# Shaping an antibody Fv against an NTF2 fold immunity protein

The target was an NTF2 fold immunity protein from Mucilaginibacter, or possibly one domain of it: MKYLTFAFLILLPLFGHSQKRTLLGPKVAMDELKEALTNKKDKQVNVDKVISDKQTAIAVAEAILFKIYGKEQIINERPYEVYFVNDYWILNGTLPEKMLGGCFLIVLSAKDGKVVRLTHYK

The starting Fv was: VH: QVQLLESGAVLARPGTSVKISCKASGFTLSRSQIHWVKQRPGQGLEWIGGNSLIRDKKMYDPKFQGRVTITADTSTSTVFMELSSLRSEDTAVYYCARVDRGTLDYWGQGTLVTVSS VL: DIQMTQSPSSLSASVGDRVTITCKASQDIKNYLSWYQQKPEKAPKSLIYYAKRLEDGVPSRFSGSGSGTDYTLTISSLQPEDFATYYCLQLFGKPSTFGGGTKVEIK

Backbone model:
């Protein structure tokens, strides 16, 4: 019985193809970068780790690996080995027993997402 | 910068052995793969075998198995290939090469082995 | 063993020509194919990896294409420094195997 009227309100934006967005612009972007690099007091709020689980680690790793090595090659190195050690995610591609050519290694800081190591010669 | 430096040319008698060295610099050998490639004079490239040091795994083409031994000394960043029971068809240039991204991206300069009859 | 059939074994071409070299694998190698250039008395040089990705510093006139069993190296406008022997290599299965090579000669 509640809120059939809310579904009706959701359909109103169909004419909103040109709904404008407030853009802050490139000058603000440069100021935000400068602030982020120089002011350590305004860091992450209430987050101990930005990569807190295996699923997130795989998603972050694949986003980087697909761009650098190609999606098809990286998918062929599934299933990955995935380990969490001392607040780092360690991911290795795998190869079938008969296959050569190396596979990837990526090491990510769980705390801030920094790429600590990235290679493809294992 | 990545480098693979091979040992000098060898003149050998039939039935003897030769051991070629390949010294690596600019990368961590113990976490890499090194492959060996043969090229007879005027002929094409032929894969001999490879060593994945991180996996502690060696692979050989069956036609070389039993005569070729690939080893490594990580303390000196050096990989070795030993070929025994030398024959005239073993006269060739022997290359070491690093595997990266499914390719042999850096190659040694090659070692000429000449087997005198 | 995976057999790599490379053709032609040699070709003659002029500067500016488009050159096409093919490698056919005896089974699907899932783009684990690389191309090498070799000049006389020199070690091979990696040109293309994973079928179509250019190595750093390789001129854009080189391109790779294909999938499955059929792969092609193309030089869009042949230059004087491109006269060399070209090889494909599969790193999909052991033993790894090279194609027989293609010698590109000046006409």
């Amino acid at each position: 019985m509640k809120y059939l009227t809310f579904a009706f309100l959701i359909l109103l934006p169909l004419f909103g193809h040109s709904q404008k967005r407030t853009l802050l612009g490139p000058k603000v972007a440069m100021d935000e970068l400068k602030e982020a690099l120089t002011n350590k007091k305004d860091k992450q709020v209430n987050v101990d780790k930005v990569i807190s689980d295996k699923q997130t680690a795989i998603a972050v790793a694949e986003a980087i690996l697909f761009k650098i090595y190609g999606k098809e090659q990286i998918i062929n190195e599934r299933p990955y080995e995935v380990y969490f050690v001392n607040d780092y995610w360690i991911l290795n591609g795998t190869l079938p027993e008969k296959m050569l050519g190396g596979c990837f290694l990526i090491v990510l800081s769980a705390k801030d997402g920094k790429v600590v190591r990235l290679t493809h010669y294992k | 910068q990545v480098q693979l430096l091979e040992s000098g040319a060898v003149l050998a008698r039939p039935g003897t052995s030769v051991k070629i060295s390949c010294k690596a610099s600019g990368f961590t050998l113990s976490r890499s793969q090194i492959h060996w490639v043969k090229q007879r004079p005027g002929q094409g490239l032929e894969w001999i075998g490879g060593n994945s040091l991180i996996r502690d795994k060696k692979m050989y083409d069956p036609k070389f198995q039993g005569r070729v031994t690939i080893t490594a000394d990580t303390s000196t960043s050096t990989v070795f290939m030993e070929l025994s029971s030398l024959r005239s068809e073993d006269t060739a240039v022997y290359y070491c090469a690093r595997v990266d991204r499914g390719t042999l991206d850096y190659w040694g300069q090659g070692t000429l082995v000449t087997v005198s009859s | 063993d995976i057999q790599m059939t490379q053709s032609p074994s040699s070709l003659s071409a002029s500067v500016g020509d488009r050159v096409t070299i093919t490698c056919k694998a005896s089974q699907d190698i899932k783009n684990y194919l690389s191309w090498y250039q070799q000049k006389p008395e020199k070690a091979p040089k990696s040109l293309i990896y994973y079928a179509k990705r250019l190595e750093d510093g390789v001129p854009s006139r080189f391109s790779g294409s294909g999938s499955g069993t059929d792969y092609t190296l193309t030089i869009s406008s042949l230059q004087p420094e491109d006269f060399a022997t070209y090889y494909c290599l599969q790193l999909f299965g052991k033993p790894s195997t090279f194609g027989g090579g293609t010698k590109v000669e000046i006409k």

The site combined a helical stretch of the target, bearing Y69, E72, Q73 and N76, with the loop from L95 to G102 and the terminal Y121 and K122. At the start, VL covered the helical stretch, VH covered the terminus, and they shared the loop.

Antibody residues are marked VH or VL, all others belong to the target, and numbering is sequential along each chain. The structures and effects on binding were computed, so they are presumably sensible estimates, but none was measured. Each variant was compared with the baseline, the best design up to that point.

## 1. VH S52N + VH R101Y

Predicted affinity fell with VH S52N + VH R101Y. VH S52 had only grazed K122, whereas VH R101 had lain against Y69 and H120, sharing a backbone hydrogen bond with the latter. The variant could not be placed reliably, so blaming the lost arginine is only an inference.

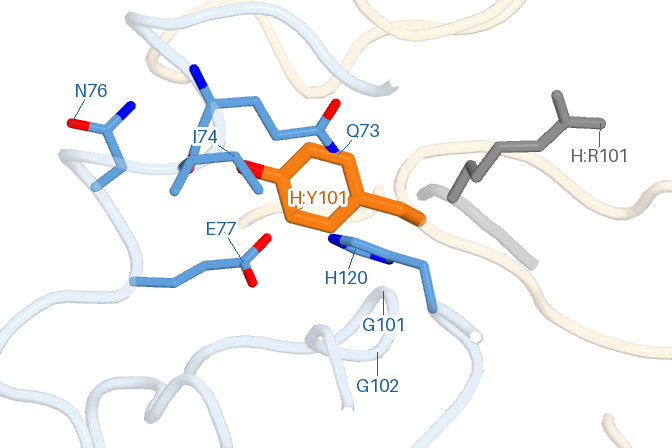
VH R101Y, overlaid on the earlier pose near target Q73, E77 and H120, with the old side chain gray, the new one orange and target residues blue. Dashes in these pictures mark polar contacts in a single prediction; the text counts only contacts that most of the models share.

## 2. VH S52N + VH G102H

VH S52N + VH G102H made a poorer predicted binder, with no dependable pose. VH G102 had hydrogen-bonded to target G101, backbone to backbone. In that arrangement, so close an approach may have left little room for a ring.

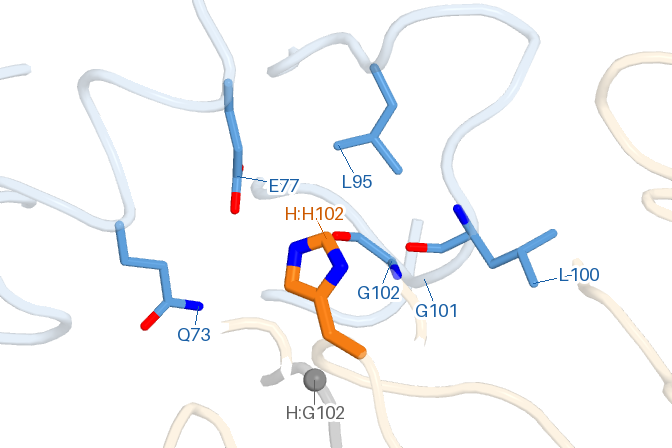
VH G102H with target Q73, E77, L100 and G101.

## 3. VH S52N + VL Y50F

With VH S52N + VL Y50F, predicted binding was essentially unchanged, and the starting design remained the baseline. VH N52 gained a hydrogen bond to the K122 backbone. VL F50 kept the ring against E72 and Q73 but, lacking the hydroxyl, lost the bond to N76. Both changes may have been neutral, or they may have cancelled.

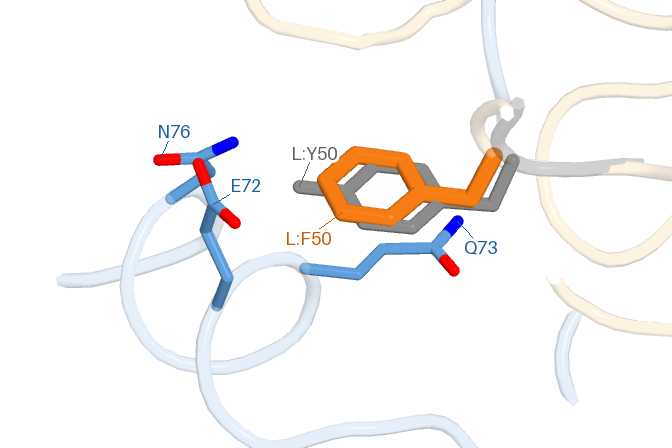
VL Y50F beside target E72, Q73 and N76.

## 4. VL Y50F + VL S96Y

VL Y50F + VL S96Y brought a predicted loss. VL S96 had made no lasting contact, and the variant's pose was uncertain. Since the phenylalanine had just been tolerated, the bulky tyrosine was the likelier difficulty in this background.

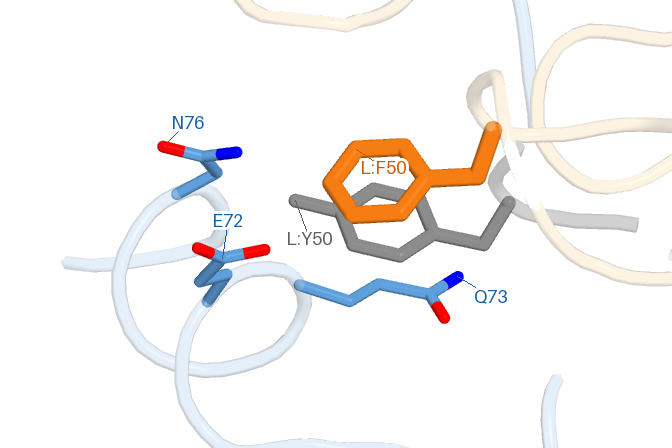
VL Y50F and target residues E72, Q73 and N76.

## 5. VL Y32R + VL L91W

Predicted binding was weaker for VL Y32R + VL L91W. VL Y32 had rested on M99, while VL L91 had brushed M99, L100 and G101. Charge and extra bulk may both suit this nonpolar stretch poorly, but no trustworthy pose emerged to show it.

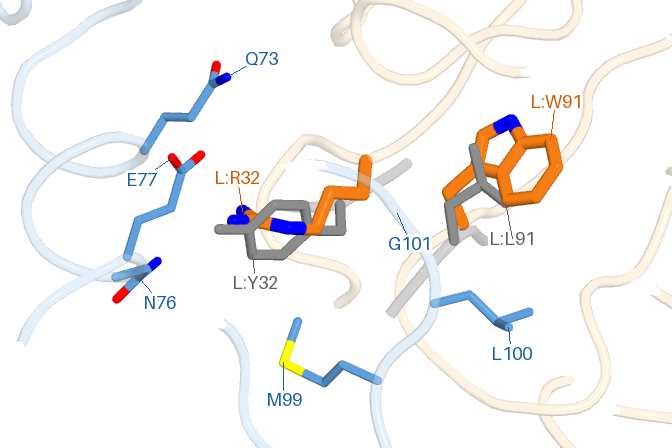
VL Y32R + VL L91W near target N76, M99, L100 and G101.

## 6. VH Q33V + VL L91Q

VH Q33V + VL L91Q lowered predicted affinity. VH Q33 had hydrogen-bonded to the K122 backbone, which a valine side chain cannot do, and VL L91Q put a polar group where leucine had skirted M99 and L100. Either could have mattered; the new contacts could not be established.

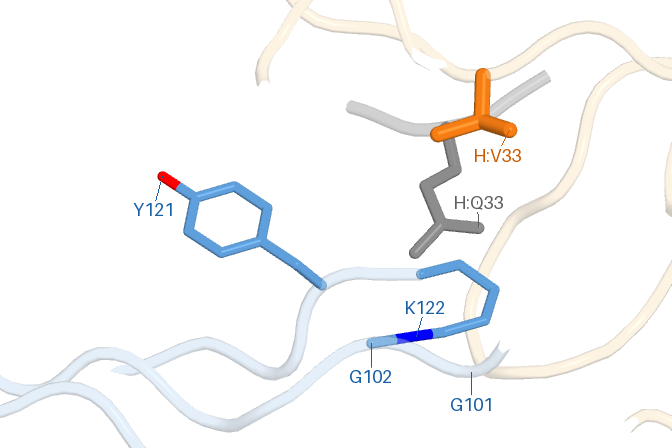
VH Q33V with target G101, Y121 and K122.

## 7. VL Y32N + VL Y50S

The variant VL Y32N + VL Y50S was a poorer predicted binder. Small polar side chains replaced the rings that had covered M99 and the E72 and Q73 patch, respectively. Lost packing is a plausible cause, though the variant had no convincing pose.

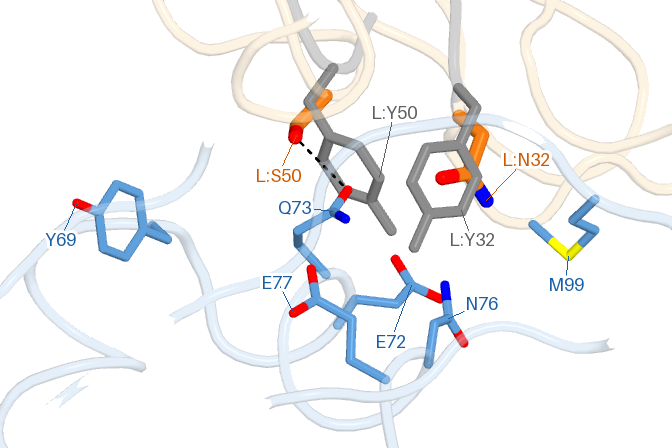
VL Y32N + VL Y50S near target E72, Q73, N76 and M99.

## 8. VH R31E + VL Y50F

Predicted affinity rose with VH R31E + VL Y50F, which became the baseline. VH R31 had sat near the similarly positive R117; glutamate instead formed salt bridges with R117 and K122 and packed against K122. VL F50 stayed on E72 and Q73 without the bond to N76, and VH K57 lost its bond to the E97 backbone. Turning repulsion into attraction is the natural explanation, although the charge reversal was never tested alone.

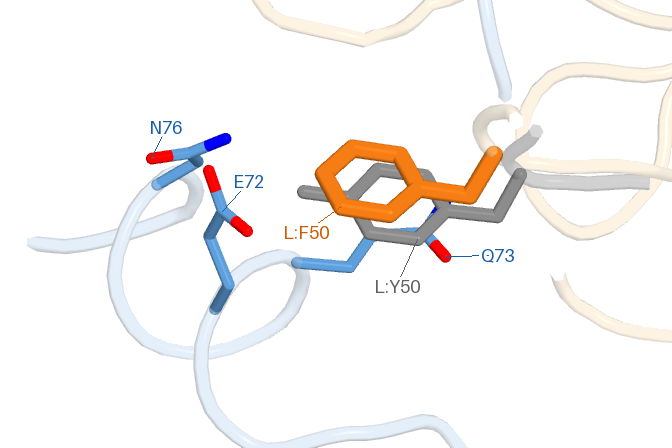
VL Y50F alongside target E72, Q73 and N76.

## 9. VL F92L + VL S96T

A large predicted loss followed VL F92L + VL S96T. VL F92 had packed against M99, while VL S96 lay at the fringe of L100. Aromatic rings pair well with methionine, so leucine may have been an inadequate substitute, but the pose was too uncertain to tell.

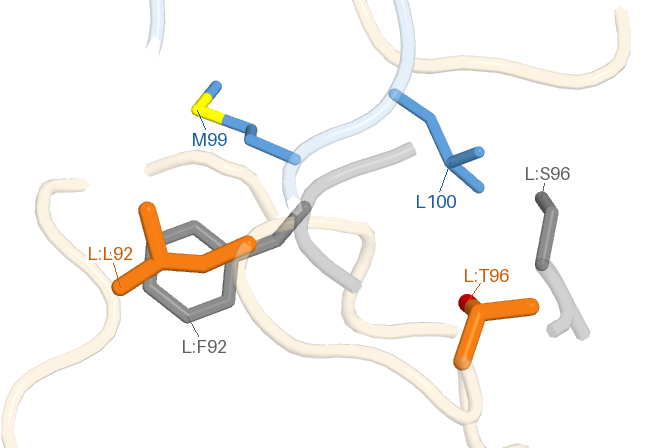
VL F92L + VL S96T with target M99 and L100.

## 10. VH I54Y + VL K94A

VH I54Y + VL K94A made a better predicted binder and was carried forward. The pose shifted, with VH Y54 lying against Y121 where isoleucine had met K122. VL K94 had only skimmed K98 and L100, but alanine made a backbone-to-backbone hydrogen bond with K98, perhaps because removing a positive charge let the loops approach.

Elsewhere, VH Q33 gained packing on L100 and K122, and its hydrogen bond, by then to the G101 backbone, returned to that of K122. VH E31 lost its hold on K122. With so much rearranged, neither mutation can take sole credit.

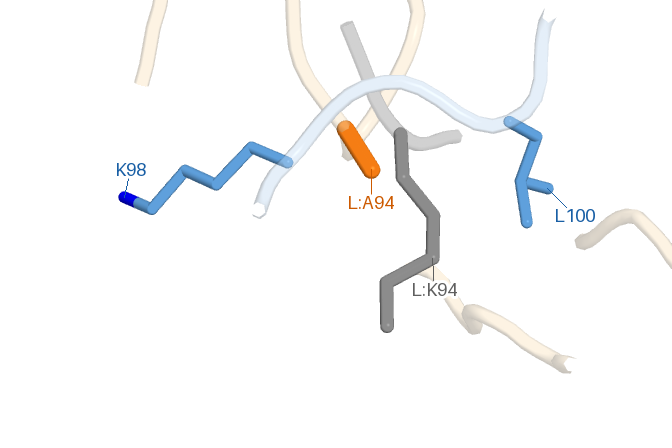
VL K94A beside target K98 and L100.

## 11. VH Y54I + VL F50Y

Restoring the original residues with VH Y54I + VL F50Y made predicted binding much weaker. VH I54 still reached Y121, and VL Y50 kept its packing while adding hydrogen bonds to N76 and the Q73 backbone. VH Q33 no longer packed against K122, but the contacts hardly explain so large a drop. Extra hydrogen bonds need not pay, since polar groups must give up water to form them.

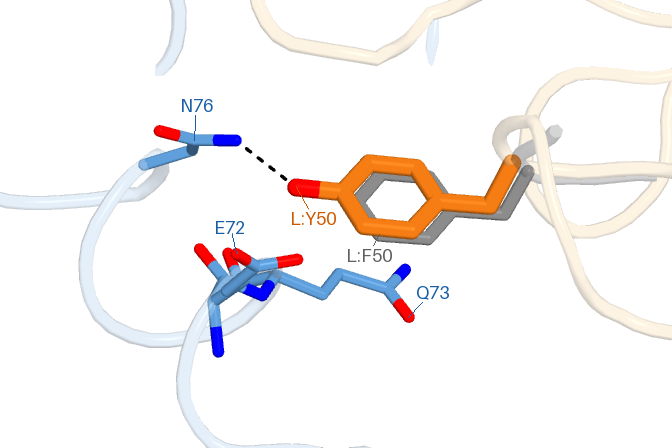
VL F50Y with target E72, Q73 and N76.

## 12. VL N31T + VL R53G

Predicted affinity fell sharply with VL N31T + VL R53G. VL N31 had hydrogen-bonded to E72, and VL R53 to Q73 and the Y69 backbone. Threonine made only glancing contact with E72 and N76, and glycine held nothing consistently. The helical stretch seemed to need polar side chains with enough reach.

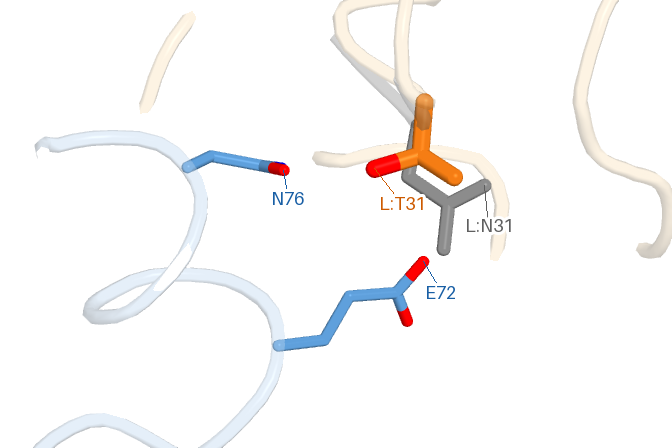
VL N31T near target E72 and N76.

## 13. VH G102H + VL S96Y

VH G102H + VL S96Y gave a predicted gain and became the baseline. Neither old residue had a persistent contact by this stage. VH H102 now packed against target G101, and VL Y96 hydrogen-bonded to the L100 backbone.

These mutations had featured in the losses of variants 2 and 4. The glycine's backbone bond had since disappeared and the pose had shifted, which may have opened room for larger residues. Their partner mutations also differed, so they might instead have needed each other.

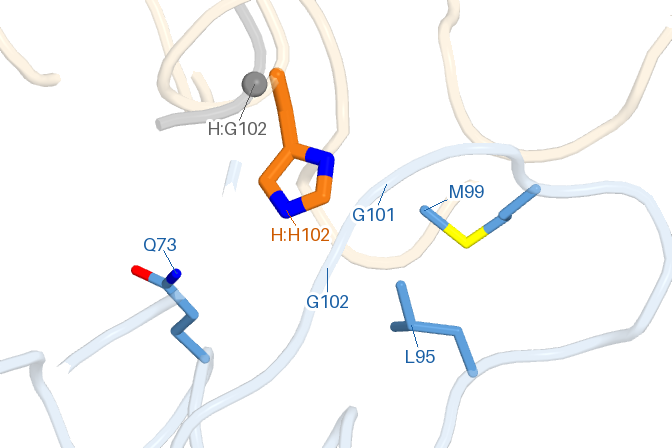
VH G102H among target Q73, L95, M99 and G101.

## 14. VH H35Q + VL Y32M

VH H35Q + VL Y32M produced a far poorer predicted binder. VH Q35 grazed L100 as histidine had, and VL M32 met N76 and M99 as tyrosine had, though VL F92 lost its packing on P96. These small differences leave the size of the loss unexplained. Rigid rings may have supported the interface better than flexible side chains.

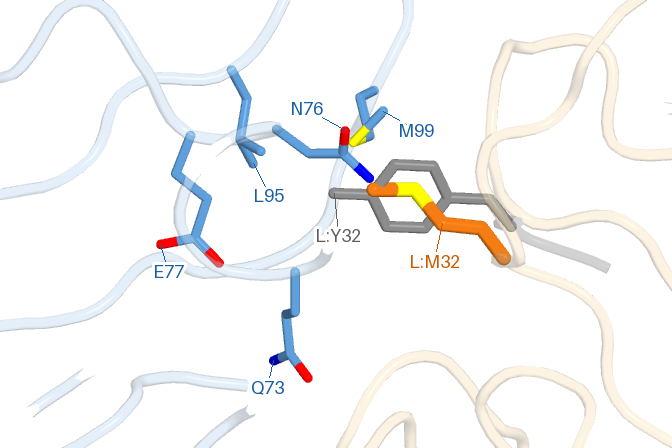
VL Y32M with target Q73, N76, E77 and M99.

## The final design and what the target wants

Variant 13 was the best overall, a far better predicted binder than the start, with a moderately confident modelled interface. It carried VH R31E + VH I54Y + VH G102H and VL Y50F + VL K94A + VL S96Y.

Its sequence was: VH: QVQLLESGAVLARPGTSVKISCKASGFTLSESQIHWVKQRPGQGLEWIGGNSLYRDKKMYDPKFQGRVTITADTSTSTVFMELSSLRSEDTAVYYCARVDRHTLDYWGQGTLVTVSS VL: DIQMTQSPSSLSASVGDRVTITCKASQDIKNYLSWYQQKPEKAPKSLIYFAKRLEDGVPSRFSGSGSGTDYTLTISSLQPEDFATYYCLQLFGAPYTFGGGTKVEIK

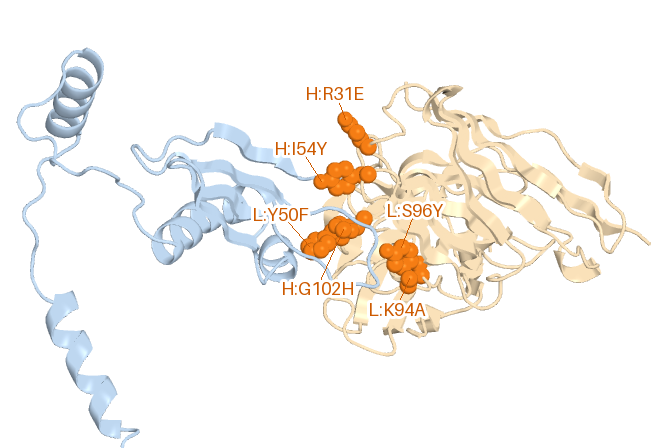
The final complex, with the target pale blue, the Fv pale orange and side chains that differ from the start as orange spheres.

On the target loop, the predictions favored covering nonpolar side chains while hydrogen-bonding to the backbone. Aromatic VL Y32 and VL F92 covered M99, VH H102 lay on G101, and VH Q33, VH S52, VH K57 and VH M59 surrounded L100. Bonds to the loop's backbone came from long polar side chains (VH Q33, VH R55, VH K57 and VL Y96) and from the main chain of the small VL A94.

Along the helical stretch, they favored a ring at VL 50, with phenylalanine in the best combinations, flanked by the hydrogen-bond donors VL N31 and VL R53. At the terminus, aromatic VH Y54 met Y121 and acidic VH D100 paired with K122. Less positive charge seemed preferable here, although VH E31's salt bridges did not persist and VH R98 lay close to K122.

The predictions disfavored variants that removed the rings at VL 32, VL 50 or VL 92, or shortened the donors facing the helix. Bulk at VH 102 and VL 96 depended on context. Because every mutation was tested in a pair, these preferences are firmer for combinations than for single residues.